# Side-chain swaps in a minibinder against a GIY-YIG protein

The target was a GIY-YIG domain-containing protein from Alphaproteobacteria.

Target sequence: MELALSHPVEWTDRASLPDRAGVYLIARGEPGNTVYIGRTWGAKGIRHRIRTFHRSATTGQKGHAGGVTFHGVFDGDTTGLLVSVHLPDGIDPKPEILHPYIAYAERRLIWEHVEAHGGLPVCNSE

Starting binder sequence: MLEKIIKKFKKKVKKAAKEGKGKELAEKAAAEVYKATGSPLDAKEAFWDIVLAIIALTGDKKSFREAEEWDKEGLREALEEIRAARQ

The predicted pose of the binder on its target:
């Protein structure tokens, strides 16, 4: 029952991220040091959501709550961030099926992090 | 064994959906898994498996919002228990 995660993409290569709906994990310095787990089902997908995270993370501006928290915790330093994604391959693309699946996948990955590390990723509030 | 419990409850999904008792079924599945495993994580997975099955059958997109809020409440409780155990 493990969810498939992509090979990590370096933050400098974030423009290569998929423009698809899904779940993303942001790690700092090394894979597994996850600082944020998030999702998107917006039309512009993960690539756009990560760009929004970056803006909030570096400026403190509203747009991505996890990014705003990141800004406060890490003083805007996105050096060494890595992104892994879970794409909903094989899932019915209808929003009434797809969106609940993506919600489930995000919650599952958050729970896995809590089980492994004893707490939320530092930039997650719940 | 977790898969066996979830499979048992998935057989009841169609009837529960007809009766408007999908959430109740998911809660029962979670409780049985928790009793068998002692794992809040496994219980939450069982809950979501049933919720997703209900939604797949009925198309009721909005019911997952309630599942998310229940999940978040359970996570806060689990985090409090973890913190207390480490004191």
């Amino acid at each position: 029952m493990e969810l498939a995660l992509s090979h990590p993409v370096e933050w400098t290569d974030r423009a290569s991220l998929p423009d698809r709906a899904g779940v993303y994990l942001i790690a700092r310095g090394e894979p597994g040091n996850t600082v944020y787990i998030g999702r998107t089902w917006g039309a512009k997908g993960i690539r756009h959501r990560i760009r929004t995270f970056h803006r909030s993370a570096t400026t403190g501006q509203k747009g991505h709550a996890g990014g705003v928290t990141f800004h406060g915790v890490f003083d805007g330093d996105t050096t060494g961030l890595l992104v892994s994604v879970h794409l909903p391959d094989g899932i019915d693309p209808k929003p009434e099926i797809l969106h609940p699946y993506i919600a489930y996948a995000e919650r599952r990955l958050i729970w896995e992090h809590v089980e492994a590390h004893g707490g939320l990723p530092v930039c997650n509030s719940e | 064994m977790l898969e066996k419990i979830i499979k048992k409850f998935k057989k009841k999904v169609k009837k529960a959906a007809k009766e408007g008792k999908g959430k109740e079924l998911a809660e029962k599945a979670a409780a049985e898994v928790y009793k068998a495993t002692g794992s809040p994580l496994d219980a939450k997975e069982a809950f979501w498996d049933i919720v997703l099955a209900i939604i797949a059958l009925t198309g009721d997109k909005k019911s997952f919002r309630e599942a998310e809020e229940w999940d978040k409440e359970g996570l806060r409780e689990a985090l409090e228990e973890i913190r207390a155990a480490r004191q």

All complexes described here were modeled, and every binding outcome is a prediction drawn from them rather than a measurement.

## Step 1: L79->E

The binder's L79, in helix 4, lay against the target's V114, G119 and L120. With glutamate there, predicted affinity was far lower, and no reliable binding arrangement emerged. This nonpolar patch probably could not compensate a charge for losing its surrounding water.

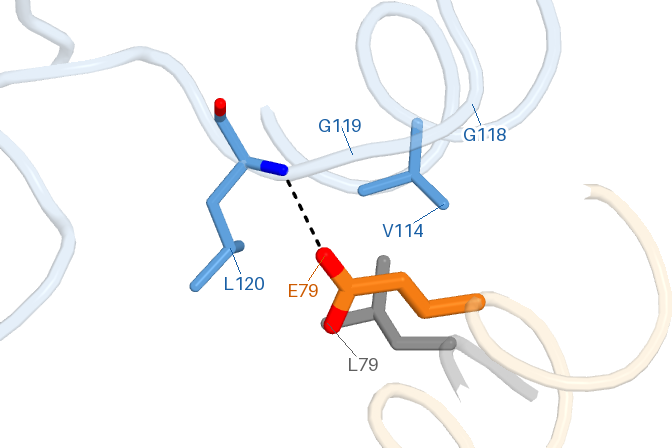
L79->E near target V114, G118, G119 and L120, with the old side chain gray, the new one orange and target residues blue. Only one of the repeated predictions is pictured each time, with dashes for its possible hydrogen bonds; only those that persist from model to model count as bonds in the text.

## Step 2: E68->F

Also in helix 4, E68 formed a salt bridge with target R39 and touched A103, though it sat near the like-charged E106. Computed binding went down sharply, and the binder's placement became uncertain. Losing the bridge, accommodating a bulky ring, or both could have been responsible.

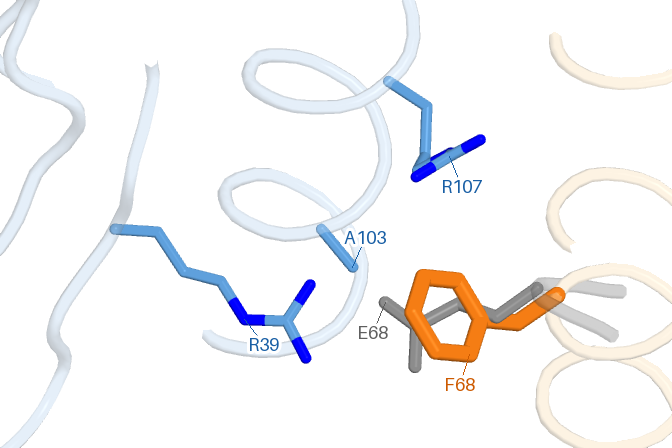
E68->F, overlaid on the earlier pose, with target R39, A103 and R107.

## Step 3: W48->F

W48, in the binder's helix 3, rested on target Y104. Although it kept an aromatic ring, the swap was computed to be strongly unfavorable. No dependable complex was found, suggesting that the site needed tryptophan's broader surface.

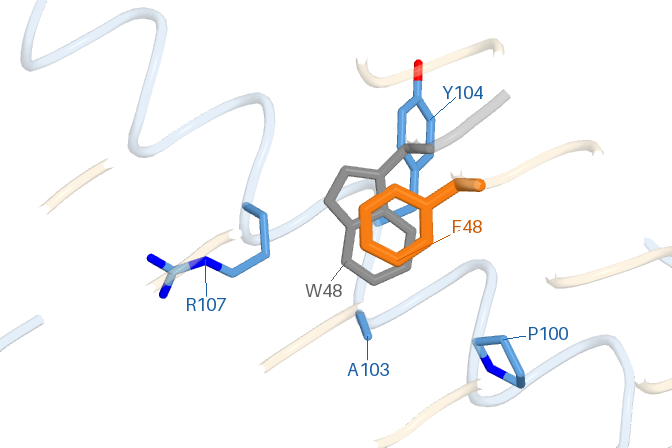
W48->F beside target P100, A103, Y104 and R107.

## Step 4: R65->M

The binder's R65, in helix 4, sat close to another positive charge, target R39. Removing that pairing was expected to hurt. Methionine made no lasting target contact. Binder E68 lost its touch on A103, while binder E45 traded target M1 for packing on R108. These shifts did not clearly explain the result, but relieving an apparent repulsion was evidently not enough.

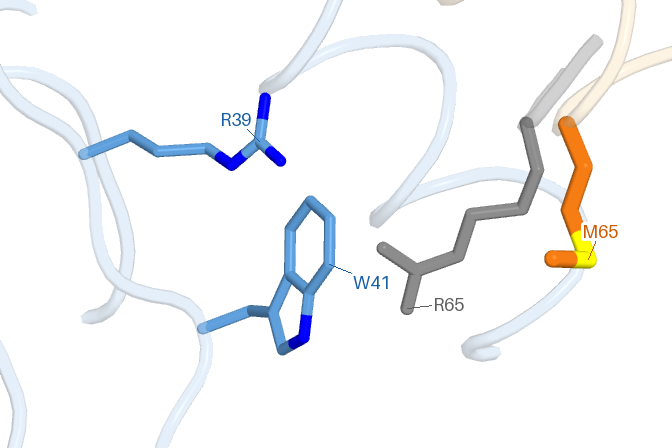
R65->M near target R39 and W41.

## Step 5: E68->D and D71->M

Two acidic residues in helix 4 changed together. E68 had paired with target R39, while D71 had packed on R107 and W111, forming a salt bridge to the first and a hydrogen bond to the second. Predicted affinity was much lower, with no trustworthy pose. Aspartate may have been too short to reach R39, and methionine could not replace D71's polar bonds, but the blame could not be divided.

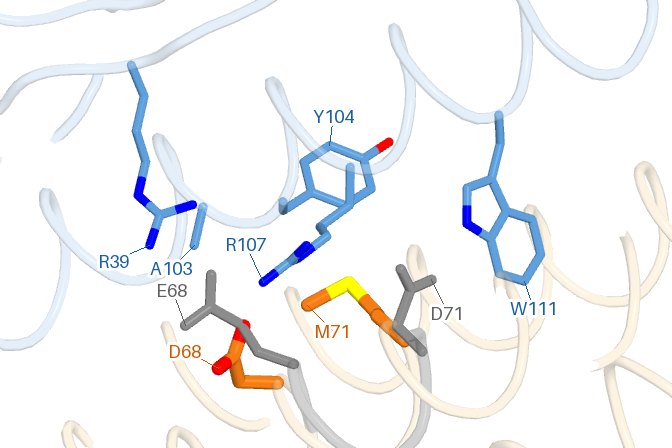
E68->D and D71->M with target R39, A103, Y104, R107 and W111.

## Step 6: L75->W

L75, in helix 4, nestled against target W111 and V114. Enlarging it was expected to reduce affinity greatly. The binder no longer had a well-defined placement, perhaps because tryptophan overfilled a space that suited leucine.

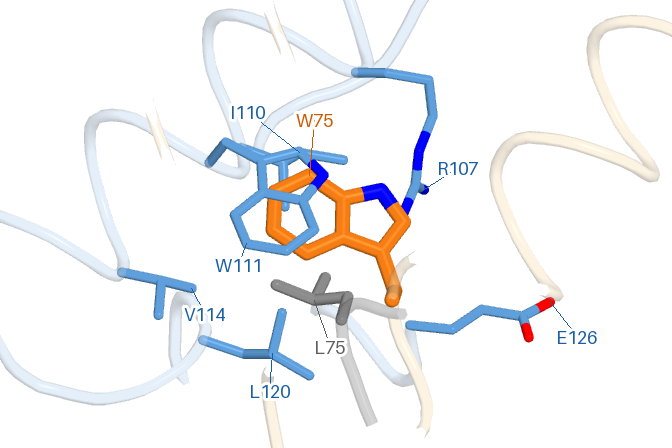
L75->W, overlaid on the earlier pose, with target R107, I110, W111, V114, L120 and E126.

## Step 7: K72->Y

K72, in helix 4, lay along target R107 and made a salt bridge with E126. Computed binding fell steeply with tyrosine, and the modeled complex became unreliable. A neutral ring could not replace the ion pair, which was the likely cost.

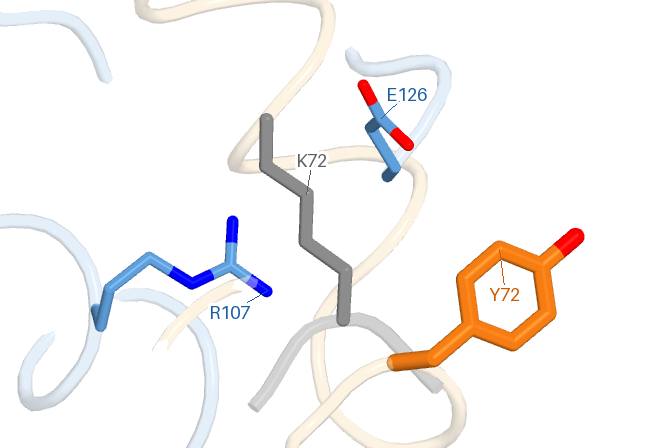
K72->Y, overlaid on the earlier pose, with target R107 and E126.

## Step 8: L52->E

In helix 3, L52 covered target P100 and Y104. Glutamate was computed to be highly unfavorable and gave no convincing pose. As at binder position 79, a charge was probably a poor match for a largely nonpolar surface. The starting design remained the parent sequence.

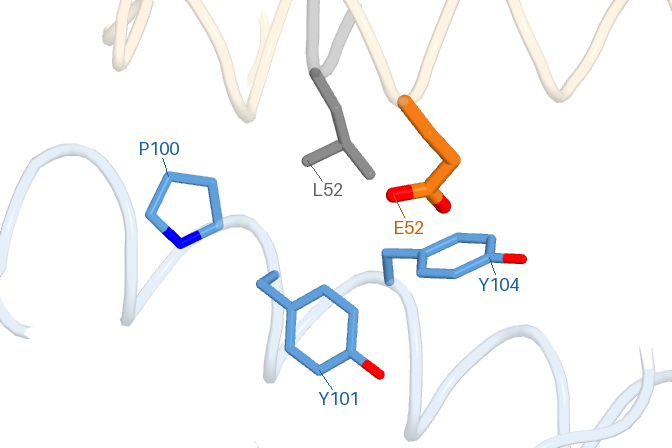
L52->E, overlaid on the earlier pose, with target P100, Y101 and Y104.

## Step 9: K44->F and I55->Q

Both swaps lay in helix 3, where K44 had touched target W111 and I55 had touched P100. Predicted affinity was higher, and the double variant became the parent sequence.

F44 packed against target Y104, R107, R108 and W111, while Q55 stayed on P100. Binder E45 left M1, gained packing on Y104 and R108, and hydrogen-bonded to Y104. Binder K61 lost target E96, and binder R76 lost its bridge to E126. A phenyl ring plausibly suited this cluster of aromatics and arginines better than a positive lysine, although neither swap was tested alone.

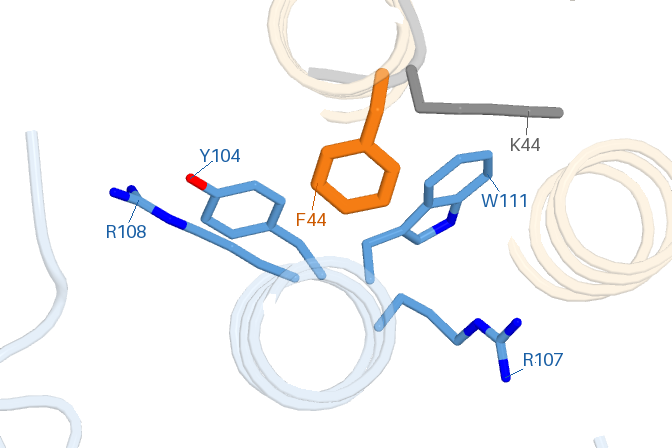
K44->F among target Y104, R107, R108 and W111.

## Step 10: R76->Y

In the new parent sequence, R76 of helix 4 had no persistent target contact. With tyrosine, computed binding went down. The ring only grazed target E126, and binder K72 lost its salt bridge to that residue, so the cost may have come from disturbing a neighbor.

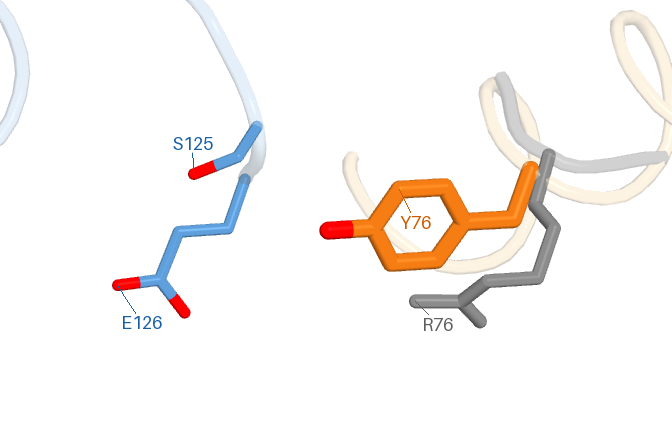
R76->Y near target S125 and E126.

## Step 11: F64->M

F64, in helix 4, touched target W41, H99, P100 and A103. The swap was expected to enhance affinity, and it joined the parent sequence. Methionine kept only P100, while binder W48 gained packing on target R107 and binder E69 came near the like-charged E126. A slimmer, flexible side chain may have let the helices settle better, though the contacts alone did not explain the gain.

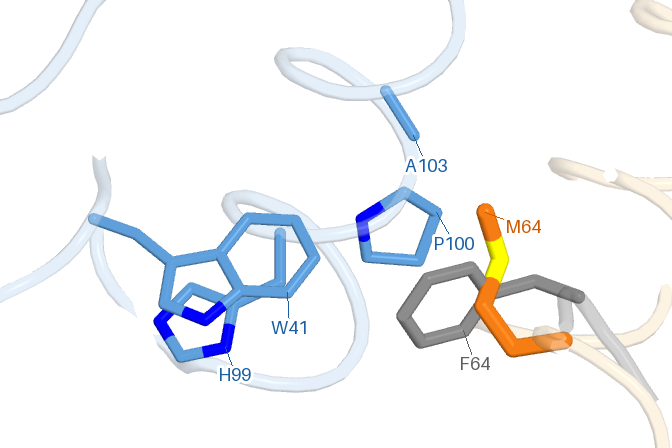
F64->M beside target W41, H99, P100 and A103.

## Step 12: E45->I

E45, in helix 3, packed on and hydrogen-bonded to target Y104 and formed a salt bridge with R108. Isoleucine was expected to hurt badly. It merely brushed both partners. Binder L41 gained target E112, but binder W48 lost R107 and binder D71 lost its packing on W111. The missing polar bonds were the likeliest cause.

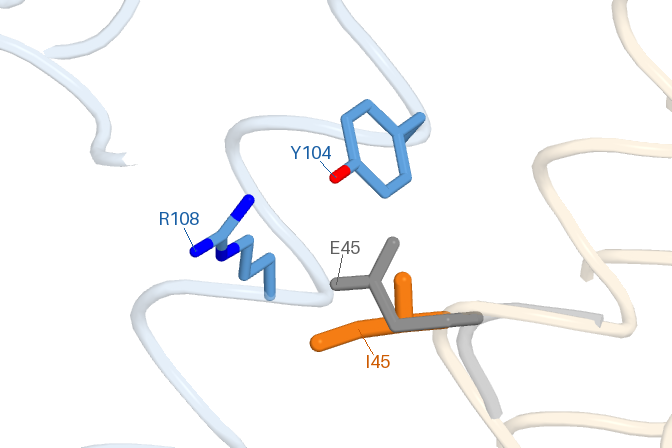
E45->I with target Y104 and R108.

## Step 13: R76->T

The binder's R76 now made only glancing contact with target E126. Predicted affinity was far lower with threonine. It held no target contact, and binder W48 lost R107. The contacts hardly accounted for so large a drop. Since tyrosine had also fared poorly, arginine may have supplied useful charge near E126 or supported its own helix.

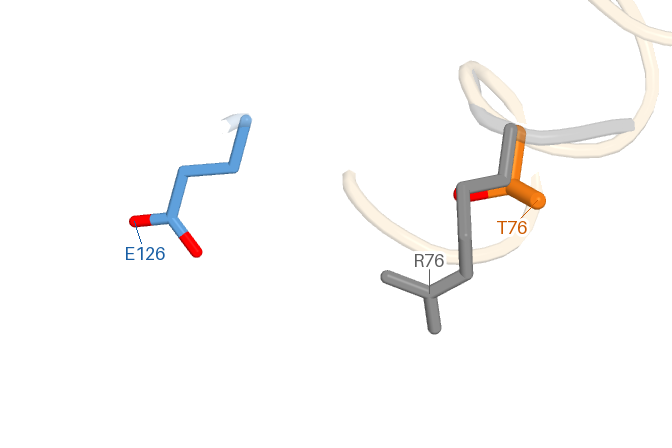
R76->T near target E126.

## Step 14: K72->E

The binder's K72 still packed against target E126 and formed a salt bridge with it. Reversing the charge was computed to be very unfavorable, leaving no credible pose. An attraction had presumably become a repulsion. Together with step 7, this pointed to a need for positive charge here.

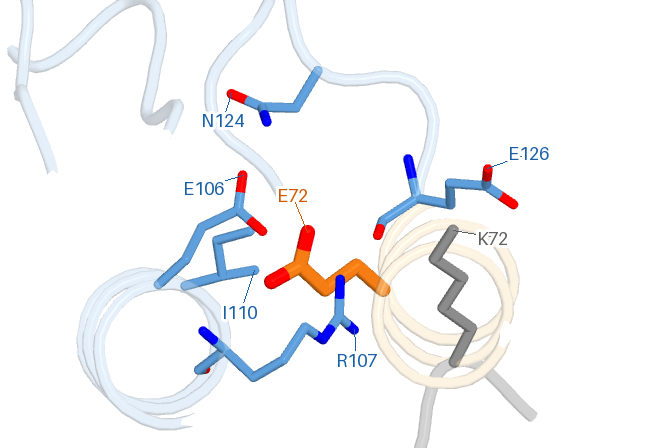
K72->E, overlaid on the earlier pose, with target E106, R107, I110, N124 and E126.

## Step 15: D71->E

The binder's D71 packed on target R107 and W111, with its salt bridge and hydrogen bond intact. Lengthening it by one carbon sent computed binding sharply down. Glutamate retained all those interactions, although binder W48 lost R107. The extra length may have strained the fit, something the contacts alone could not establish.

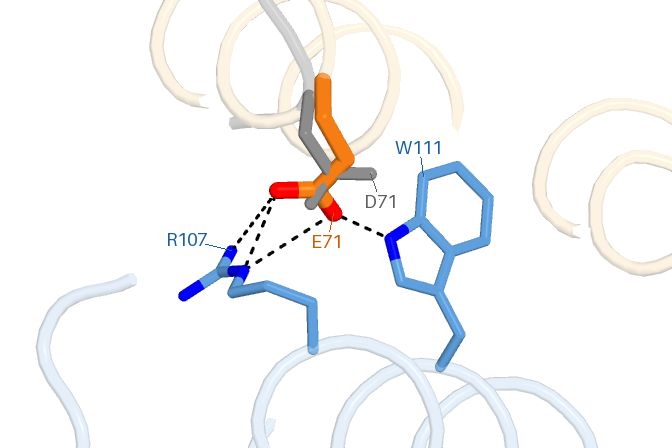
D71->E with target R107 and W111.

## Step 16: M64->D

The binder's M64 rested on target P100. Aspartate was expected to reduce affinity severely, and the binder could not be placed with confidence. Phenylalanine and methionine had both been accommodated, so this position probably needed nonpolar character that a short, charged side chain lacked.

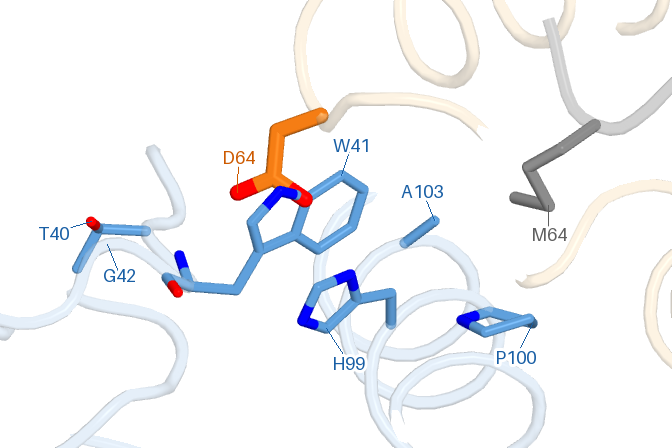
M64->D, overlaid on the earlier pose, with target T40, W41, G42, H99, P100 and A103.

## Step 17: G74->R

G74, in helix 4, scarcely reached target W111. Predicted affinity was much higher with arginine, and the swap was carried into the parent sequence.

R74 packed on W111 and binder L52 gained target Y101. Binder E69 no longer sat near E126, and binder D71 gave up its packing on W111 while keeping the hydrogen bond. Arginine may have covered the ring and formed a cation–π interaction. Replacing flexible glycine could also have steadied the helix.

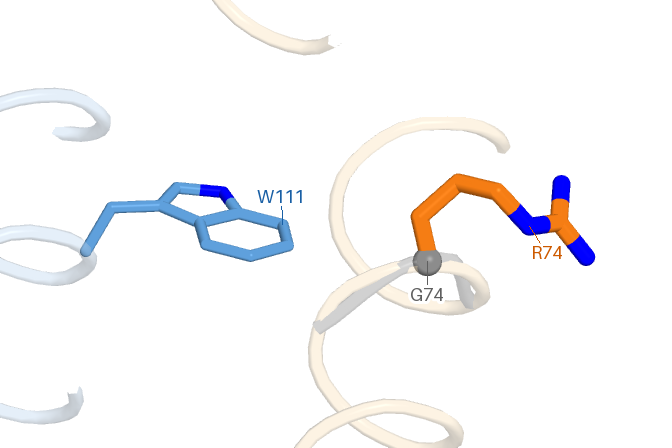
G74->R beside target W111.

## Step 18: E45->I and Q55->A

In helix 3, E45 bonded to target Y104 and R108, and Q55 touched P100. Together, the swaps were computed to be strongly unfavorable. I45 only skimmed R108, whereas A55 still reached P100. Binder L41 gained packing on target E112 and E115, and binder K61 hydrogen-bonded to H99, without rescuing the design. Step 12 made E45->I the likely culprit, leaving alanine's own effect unknown.

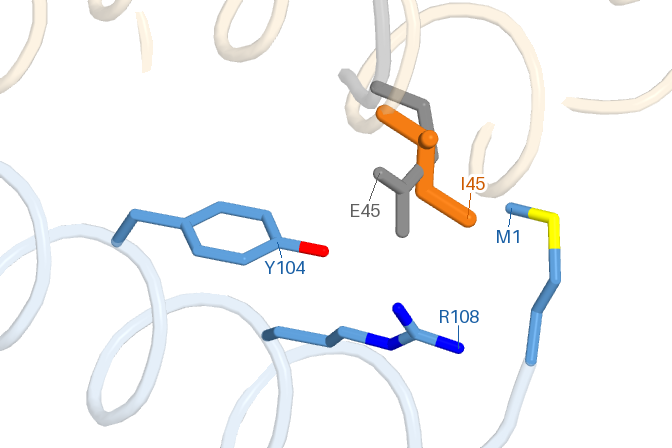
E45->I with target M1, Y104 and R108.

## Step 19: L41->E

L41, in helix 3, lightly touched target W111 and E115. Computed binding dropped heavily with glutamate, and no reliable pose remained. Even at this marginal contact, a negative charge may have been repelled by E115.

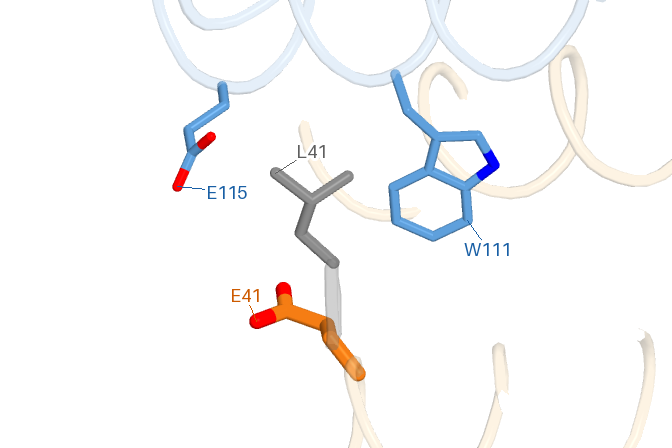
L41->E, overlaid on the earlier pose, with target W111 and E115.

## The final design and what the target favored

The best design was the parent sequence from step 17, carrying K44->F, I55->Q, F64->M and G74->R. Its interface was modeled with confidence, and its predicted affinity was far higher than the starting design's.

Final binder sequence: MLEKIIKKFKKKVKKAAKEGKGKELAEKAAAEVYKATGSPLDAFEAFWDIVLAIQALTGDKKSMREAEEWDKERLREALEEIRAARQ

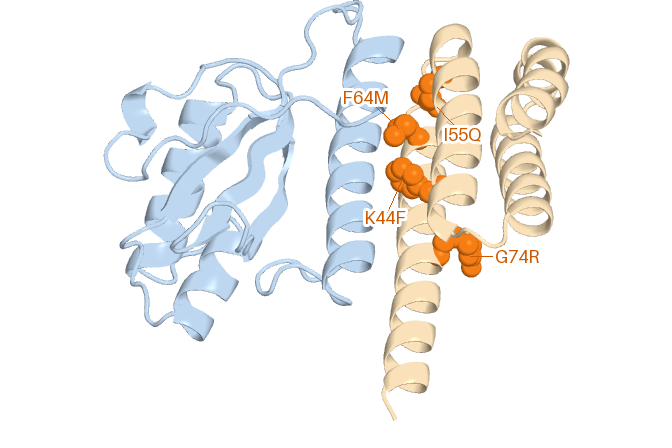
The final complex, with the target pale blue, the binder pale orange and the side chains that differ from the start as orange spheres.

The predictions favored a binder that covered the target's helical face from P100 to V114. Target W111 was the hub, met by binder P40, F44, D71, R74, L75 and A78. Around target Y104, the preferred set was tryptophan at binder position 48, leucine at 52 and phenylalanine at 44, the last supported only alongside Q55. Methionine at 64 suited target P100, and leucines at 75 and 79 suited the patch around V114.

Four charged binder residues complemented this packing: E45 with target R108 and Y104, E68 with R39, D71 with R107, and K72 with E126. Length seemed to matter as well as charge, since aspartate was preferred to glutamate at 71. Binder R65 and R76 were also worth keeping despite their sparse contacts.

The predictions argued against acidic side chains at binder positions 41, 52, 64 and 79, a smaller ring at 48, a bulky one at 75, and any swap that removed the charge from one of the four salt bridges.